# Minibinder variants against chicken RecQ-mediated genome instability protein 2

Target, RecQ-mediated genome instability protein 2 (Gallus gallus): MAGEAASPPLKVLAAQLRAAGRGAGGTWRLSRTETGRAPLCLRAVWMQGTVLQVERGGGGSARLRDGSGHFTVLGVEDVPRGRPCLSAGKYVMVMGMVRACSPEPVLRAIKMTDLSENPVHEEMWGLEVEELHRVIP

Starting binder: SEEIKKVIEILEKAKGVNPNDYAAAYAYRLIFKRALSADLGASGALWWVSYYFQAYAIEGDFDDLENALDYVEEALDILEDRLEELEEEEDDN

Structure prediction before any mutation:
Amino acid sequence: MAGEAASPPLKVLAAQLRAAGRGAGGTWRLSRTETGRAPLCLRAVWMQGTVLQVERGGGGSARLRDGSGHFTVLGVEDVPRGRPCLSAGKYVMVMGMVRACSPEPVLRAIKMTDLSENPVHEEMWGLEVEELHRVIP
Amino acid sequence: SEEIKKVIEILEKAKGVNPNDYAAAYAYRLIFKRALSADLGASGALWWVSYYFQAYAIEGDFDDLENALDYVEEALDILEDRLEELEEEEDDN
Repeated sequence: MAGEAASPPLKVLAAQLRAAGRGAGGTWRLSRTETGRAPLCLRAVWMQGTVLQVERGGGGSARLRDGSGHFTVLGVEDVPRGRPCLSAGKYVMVMGMVRACSPEPVLRAIKMTDLSENPVHEEMWGLEVEELHRVIP
Repeated sequence: SEEIKKVIEILEKAKGVNPNDYAAAYAYRLIFKRALSADLGASGALWWVSYYFQAYAIEGDFDDLENALDYVEEALDILEDRLEELEEEEDDN
């Protein structure tokens, strides 16, 4: 989509990605029919989760969970600050491009940060996602 | 137009944020995220402001702060134009 104004990465939960529908042009979309708002585009996303498993080599991958489900992140060795995130039990932020939504979401990492030092990030994540989806026009 | 004026005022304050005050940056991300609900014509810029303030608060990368401030200026431009339009409509009535 060259030349279009980009939006920031959309904060989402794993379950929301897994349930995403295909929109026009083959993009994934998250519906907001309960509030009557337009669907949200799922291209670049901001996700957070606990690292469960890490596979080294080939750019690396990690499997994570948030409170709603699991997702897989590719290219984790290739991004800044990725290496400190790569051990089980770390709570991390991942910004990435959606590669697949079902049966389990898959992202290509752009950016990662270890959030483990402050537990509030995990504690508040669901509310932060919910509020964002409610306030976007 | 009162909502627009409030958001403009806060954007002006954000221009003076102390670059070492990560708590202020984190607070600004929330304030501008919530401002999206007003649908004032600047929602794209405000969402970027919120995003970059949060990224700066988390990682401490000054490029993120610079980007946040660039989008603050963009949001101000949009909202000042919108305010002028609304005040002209009020005067026409």

All structures and binding changes described here were computed, and none was checked by experiment.

## Helices 2 and 3 of the binder

The first variant combined W47Y and I58V, which were predicted to weaken the interaction greatly. On binder helix 3, Trp47 had lain against target Ser7, Pro8, Leu10, Leu132 and Ile136, whereas tyrosine reached Leu132 and Val135. Binder residue 58 traded target Trp46 and Thr113 for Met93 and Leu115. The binder shifted and lost its salt bridges from Arg29 and Lys33. Neither replacement could be blamed alone, and the start remained the running best.

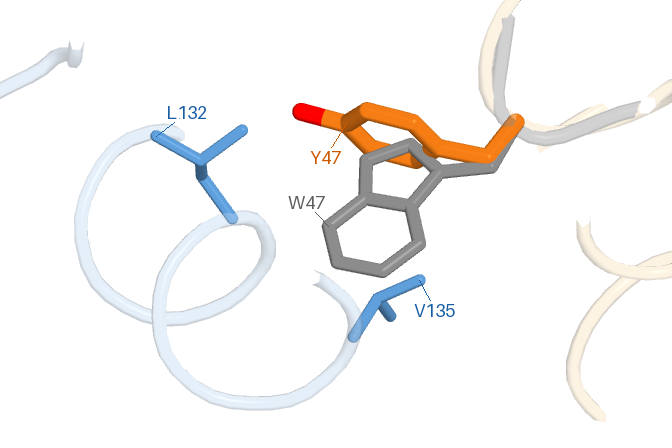
W47Y near target Leu132 and Val135, with the old binder laid onto the new pose, the old side chain gray, the new orange and target residues blue. In every panel, a dashed line is a polar contact in that particular model; only those that persist from model to model count as bonds in the text.

For K33Q with Q54Y, the computed outcome was a gain in binding. On binder helix 2, Gln33 exchanged a salt bridge to target Glu131 for hydrogen bonds to Lys11, Glu131 and the Glu128 backbone. Binder Tyr54 gave up glutamine's hydrogen bonds to target Lys11 and Glu128, but lay against Lys11, Trp46 and Trp125 and bonded to Gln48. The ring may have filled space while Gln33 took over the polar partners. Both replacements were carried forward.

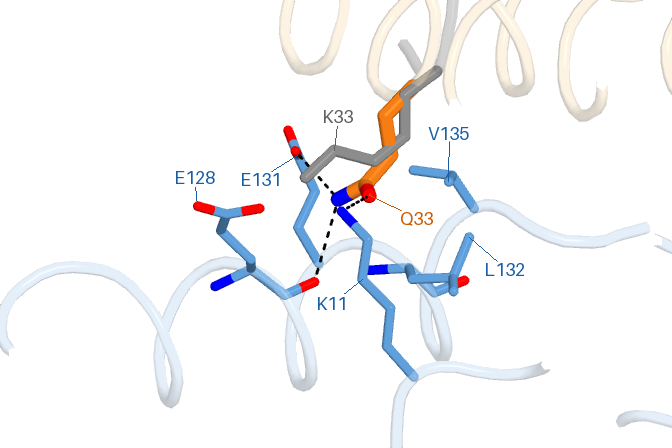
K33Q near target Lys11, Glu128, Glu131 and Leu132.

Modelling estimated that W47E with Y54A diminished binding. Binder Glu47 kept only target Pro8 and Ile136, and binder Ala54 only target Trp46. Lost aromatic packing was a plausible cause, though the pair did not show which ring mattered.

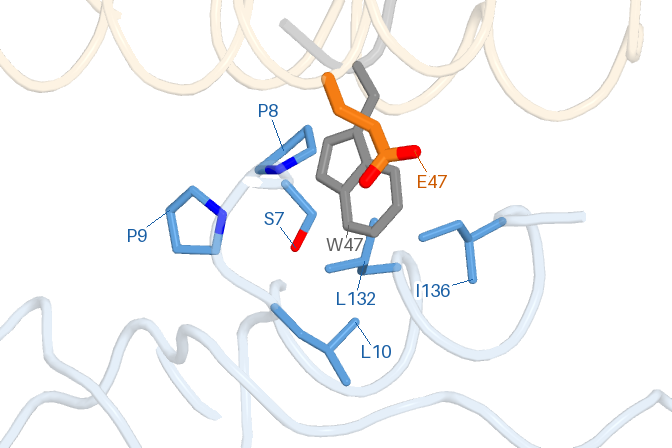
W47E near target Pro8, Leu10, Leu132 and Ile136.

The binder was next changed by W47Y and Y54Q, and predicted binding fell. Binder Tyr47 missed target Ser7 and Leu10. Binder Gln54 regained its original hydrogen bonds but lacked the ring's wider packing, while binder Arg29 lost its salt bridge to target Glu128 and sat near the like-charged Lys11.

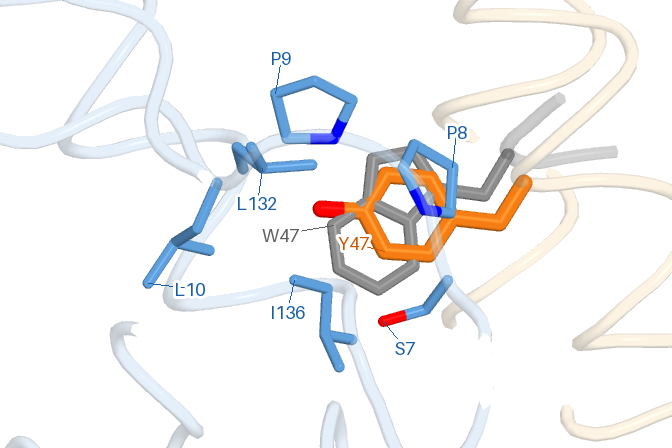
W47Y near target Ser7, Pro8, Leu10 and Leu132.

Bearing L36I, the binder was expected to hold the target more strongly. Both side chains at this helix 2 position touched target Val135, but binder Leu40 now also met target Pro137. Isoleucine's branching may have seated this nonpolar patch more snugly. The variant became the running best.

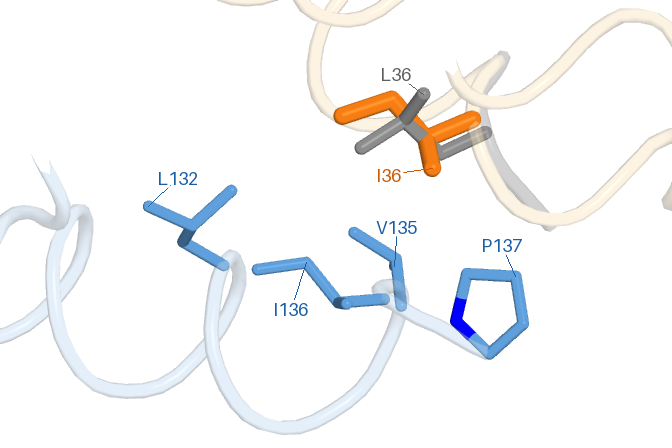
L36I near target Val135, Ile136 and Pro137.

## Around target Glu128 and Glu131

R29G with R34K left the modelled interaction about the same. The binder's helix 2 lost its salt bridges to target Glu128 and Glu131, with Gly29 making no lasting contact and Lys34 only grazing the surface. New hydrogen bonds, from binder Tyr26 to target Glu128 and binder Tyr54 to target Lys11, may have compensated. Neither replacement was kept.

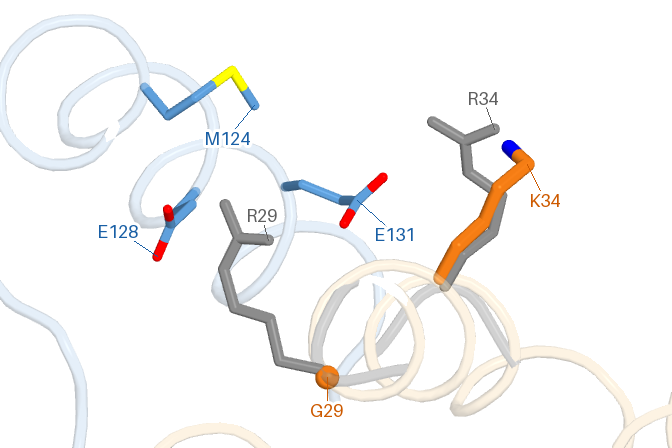
R29G and R34K near target Met124, Glu128 and Glu131.

The predicted outcome of Q33R with W47Y was a large loss of binding. Binder Gln33 had hydrogen-bonded to target Lys11, where arginine might be repelled, and binder Trp47 had spanned target Pro8 and Leu132. The variant could not be placed reliably, so no new contacts explained the result.

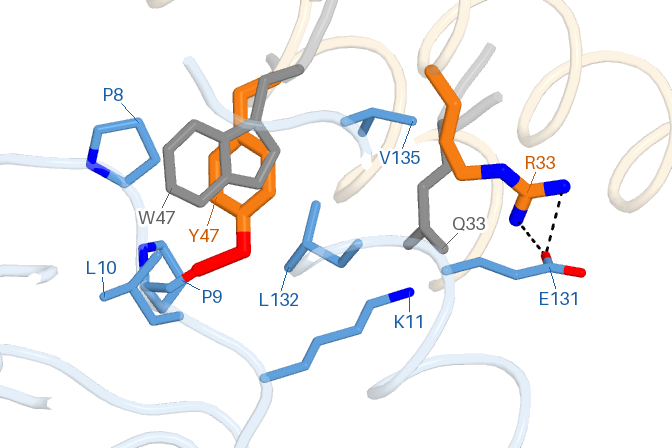
Q33R and W47Y near target Pro8, Lys11, Glu131 and Leu132.

Calculation suggested that R29W with L30H sharply diminished binding. Binder Trp29 rested against target Trp46 and Glu128 but could not replace the salt bridge, and binder His30 only brushed Glu128. Binder Tyr26 also left target Val120 and His121, suggesting that the added bulk disturbed helix 2.

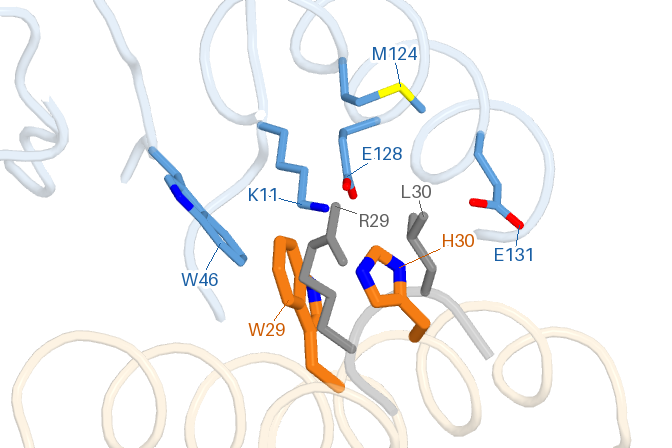
R29W and L30H near target Trp46, Met124 and Glu128.

## Binder helix 1 and the target's loops

The replacement E2K had no net effect on predicted binding and was not retained. This position on binder helix 1 had no lasting target contact with either charge.

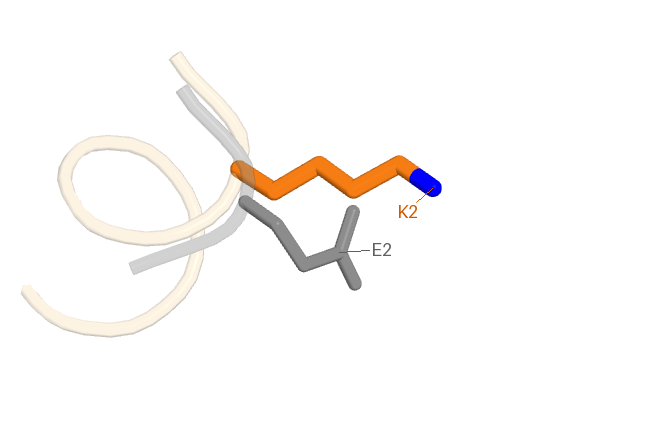
E2K, with no target residue near enough to draw.

With W48H, the binder was predicted to bind less strongly. Its His48 preserved the hydrogen bond to the target's Ala6 backbone and still touched Pro8, but no longer covered Ala6 and Ser7. The larger ring therefore seemed to contribute through packing along this loop, although binder Tyr54 also lost contact with target His121.

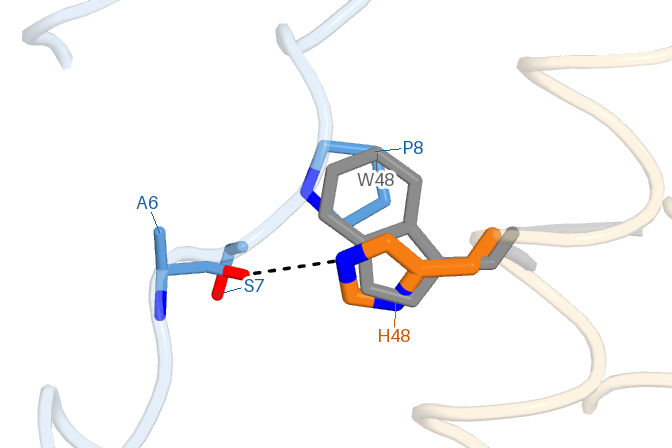
W48H near target Ala6, Ser7 and Pro8.

Together, I36Y and E59N greatly weakened the computed interaction. Binder Glu59 had formed a salt bridge with target Lys111 and hydrogen bonds with Arg81 and Thr113. Asparagine is shorter and uncharged, and tyrosine may have crowded target Val135. With no trustworthy placement of the variant, both explanations remained conjecture.

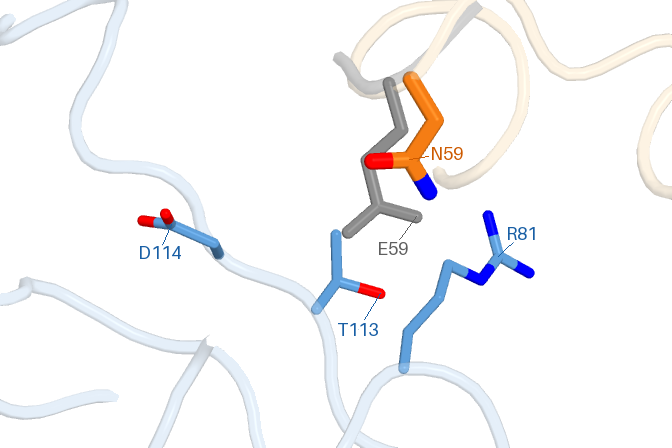
E59N near target Arg81, Thr113 and Asp114, with the old binder laid onto the new pose.

The modelled outcome of W47A was no real change in binding, and the running best stood. Binder Ala47 touched only target Pro8, while neighbouring binder Trp48 picked up target Ala2 and Ala5. Despite its broad contacts, Trp47 appeared dispensable, perhaps because the target's N-terminal loop could rearrange.

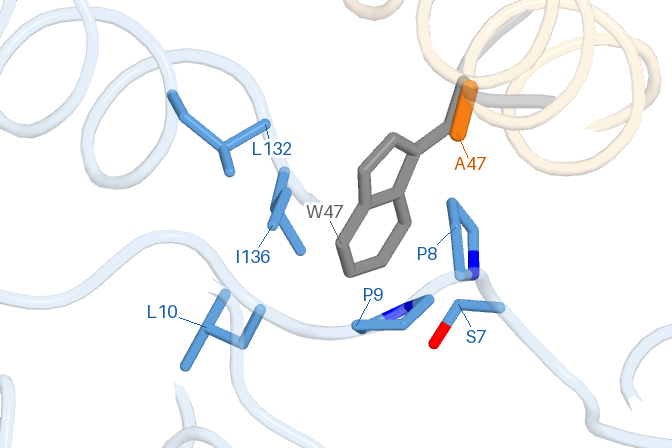
W47A near target Pro8, Leu10, Leu132 and Ile136.

## The target's strands

A55L with E73D was estimated to boost binding slightly. Binder Ala55 had scarcely reached target Lys111, whereas leucine settled against both Met95 and Lys111. Binder residue 73, on helix 4, made no lasting contact in either form, so the added nonpolar packing was the likelier cause, though it was not tested alone. Both replacements entered the running best.

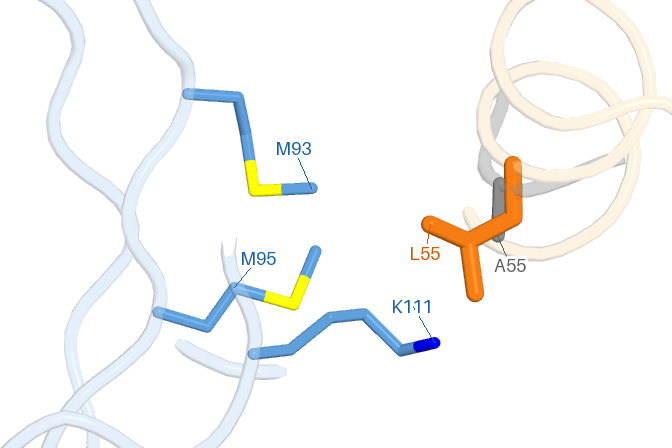
A55L near target Met93, Met95 and Lys111.

The binder was then altered by I36M and Y51F, with no net effect on computed binding. Its Met36 reached target Leu132 and Ile136 as well as Val135, but other helix 2 contacts were lost. Binder Phe51 kept tyrosine's packing against target Pro8, Pro9, Trp46 and Met95, suggesting that the hydroxyl added little. The pair was set aside.

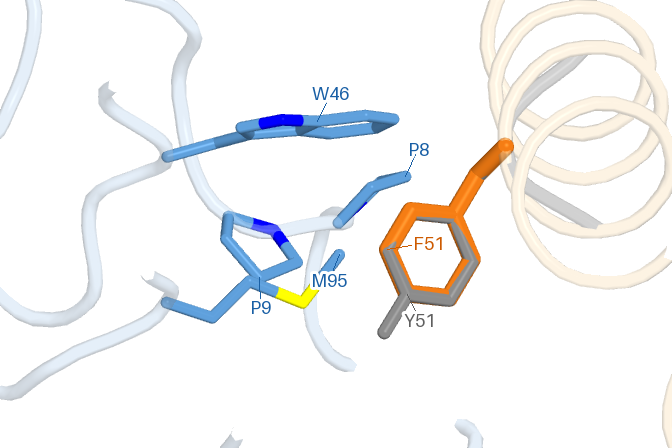
Y51F near target Pro8, Pro9, Trp46 and Met95.

## The target's C-terminal helix and N-terminal loop

Carrying R29H and Q33Y, the binder was expected to bind far less strongly. Its His29 bonded to target Lys11 and touched Trp46 but lost the Glu128 salt bridge. Its Tyr33 lay against target Glu128 and Glu131 without glutamine's hydrogen bonds. Since losing Arg29 had been tolerated earlier, added bulk or the lost Gln33 bonds seemed more likely causes.

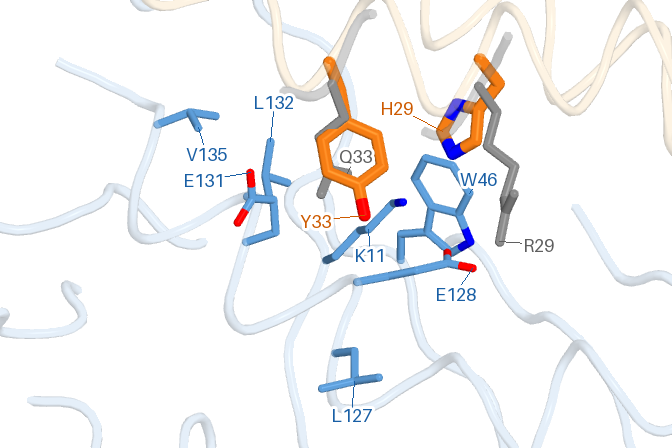
R29H and Q33Y near target Lys11, Trp46, Glu128 and Glu131.

K6R with W47E left the predicted interaction essentially unchanged and was not kept. Binder residue 6 stayed out of the interface, and binder Glu47 touched only target Pro8. This tolerance pointed to Y54A as the likelier source of the earlier loss with W47E, although the background differed.

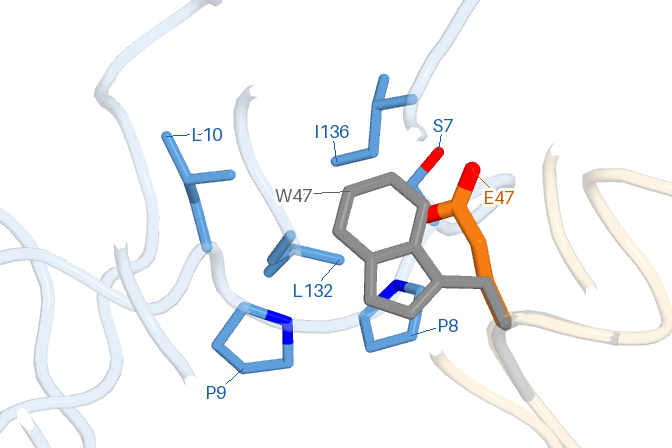
W47E near target Ser7, Pro8, Leu132 and Ile136.

For Y26H with W47V, the computed outcome was a large loss of binding. Binder Tyr26 had rested on target Val120 and His121, whereas histidine found no steady partner. Binder Val47 touched only target Pro8 and Pro9, and binder Gln33 and Arg34 lost their polar bonds to target Glu131. Because position 47 had accepted alanine and glutamate, suspicion fell on Y26H, but an effect of valine could not be excluded.

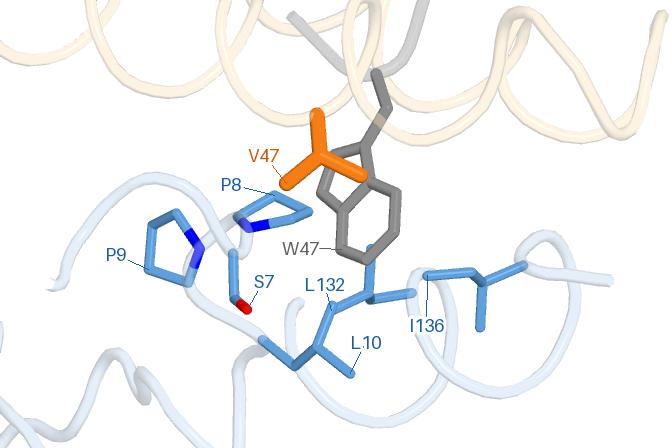
W47V near target Pro8, Pro9, Leu132 and Ile136.

## The whole interface

The overall best carried K33Q, L36I, Q54Y, A55L and E73D. It was predicted to bind far better than the start, with a confidently modelled interface.

Final binder: SEEIKKVIEILEKAKGVNPNDYAAAYAYRLIFQRAISADLGASGALWWVSYYFYLYAIEGDFDDLENALDYVDEALDILEDRLEELEEEEDDN

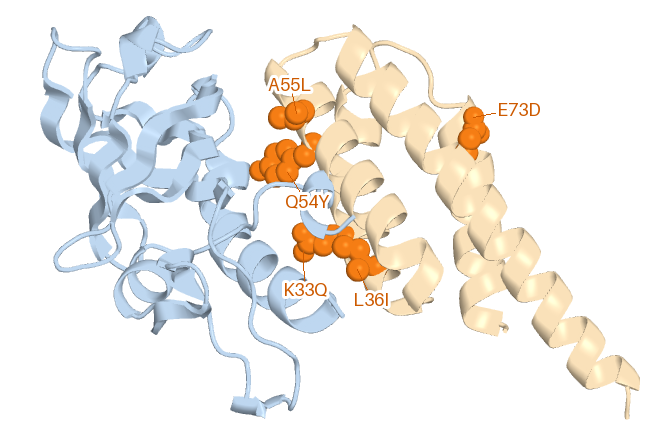
The final complex, with the target pale blue, the binder pale orange and side chains that differ from the start as orange spheres.

The predictions favor aromatic and nonpolar packing from binder helix 3: tryptophan at 48 along target Ala6 to Pro8, an aromatic ring at 51 over target Pro9 and Met95, and tyrosine at 54, which ended up against target Trp46 and hydrogen-bonded to Gln48 and His121. Leucine at 55 appears to add a little, and glutamate at 59 suits target Lys111 and Thr113. On binder helix 2, they favor tyrosine at 26 against target Val120 and His121, glutamine at 33 between target Lys11 and Glu131, and isoleucine at 36 beside target Val135. Of these preferences, only those at 36 and 48 were tested singly.

Binder position 47 tolerated alanine or glutamate, and the salt bridges from 29 and 34 could be spared. The predictions argue against histidine at 48 and, on the evidence of paired replacements only, against rings at 29, bulky residues at 33, tyrosine at 36 or 47, and shorter side chains at 26, 54 or 59.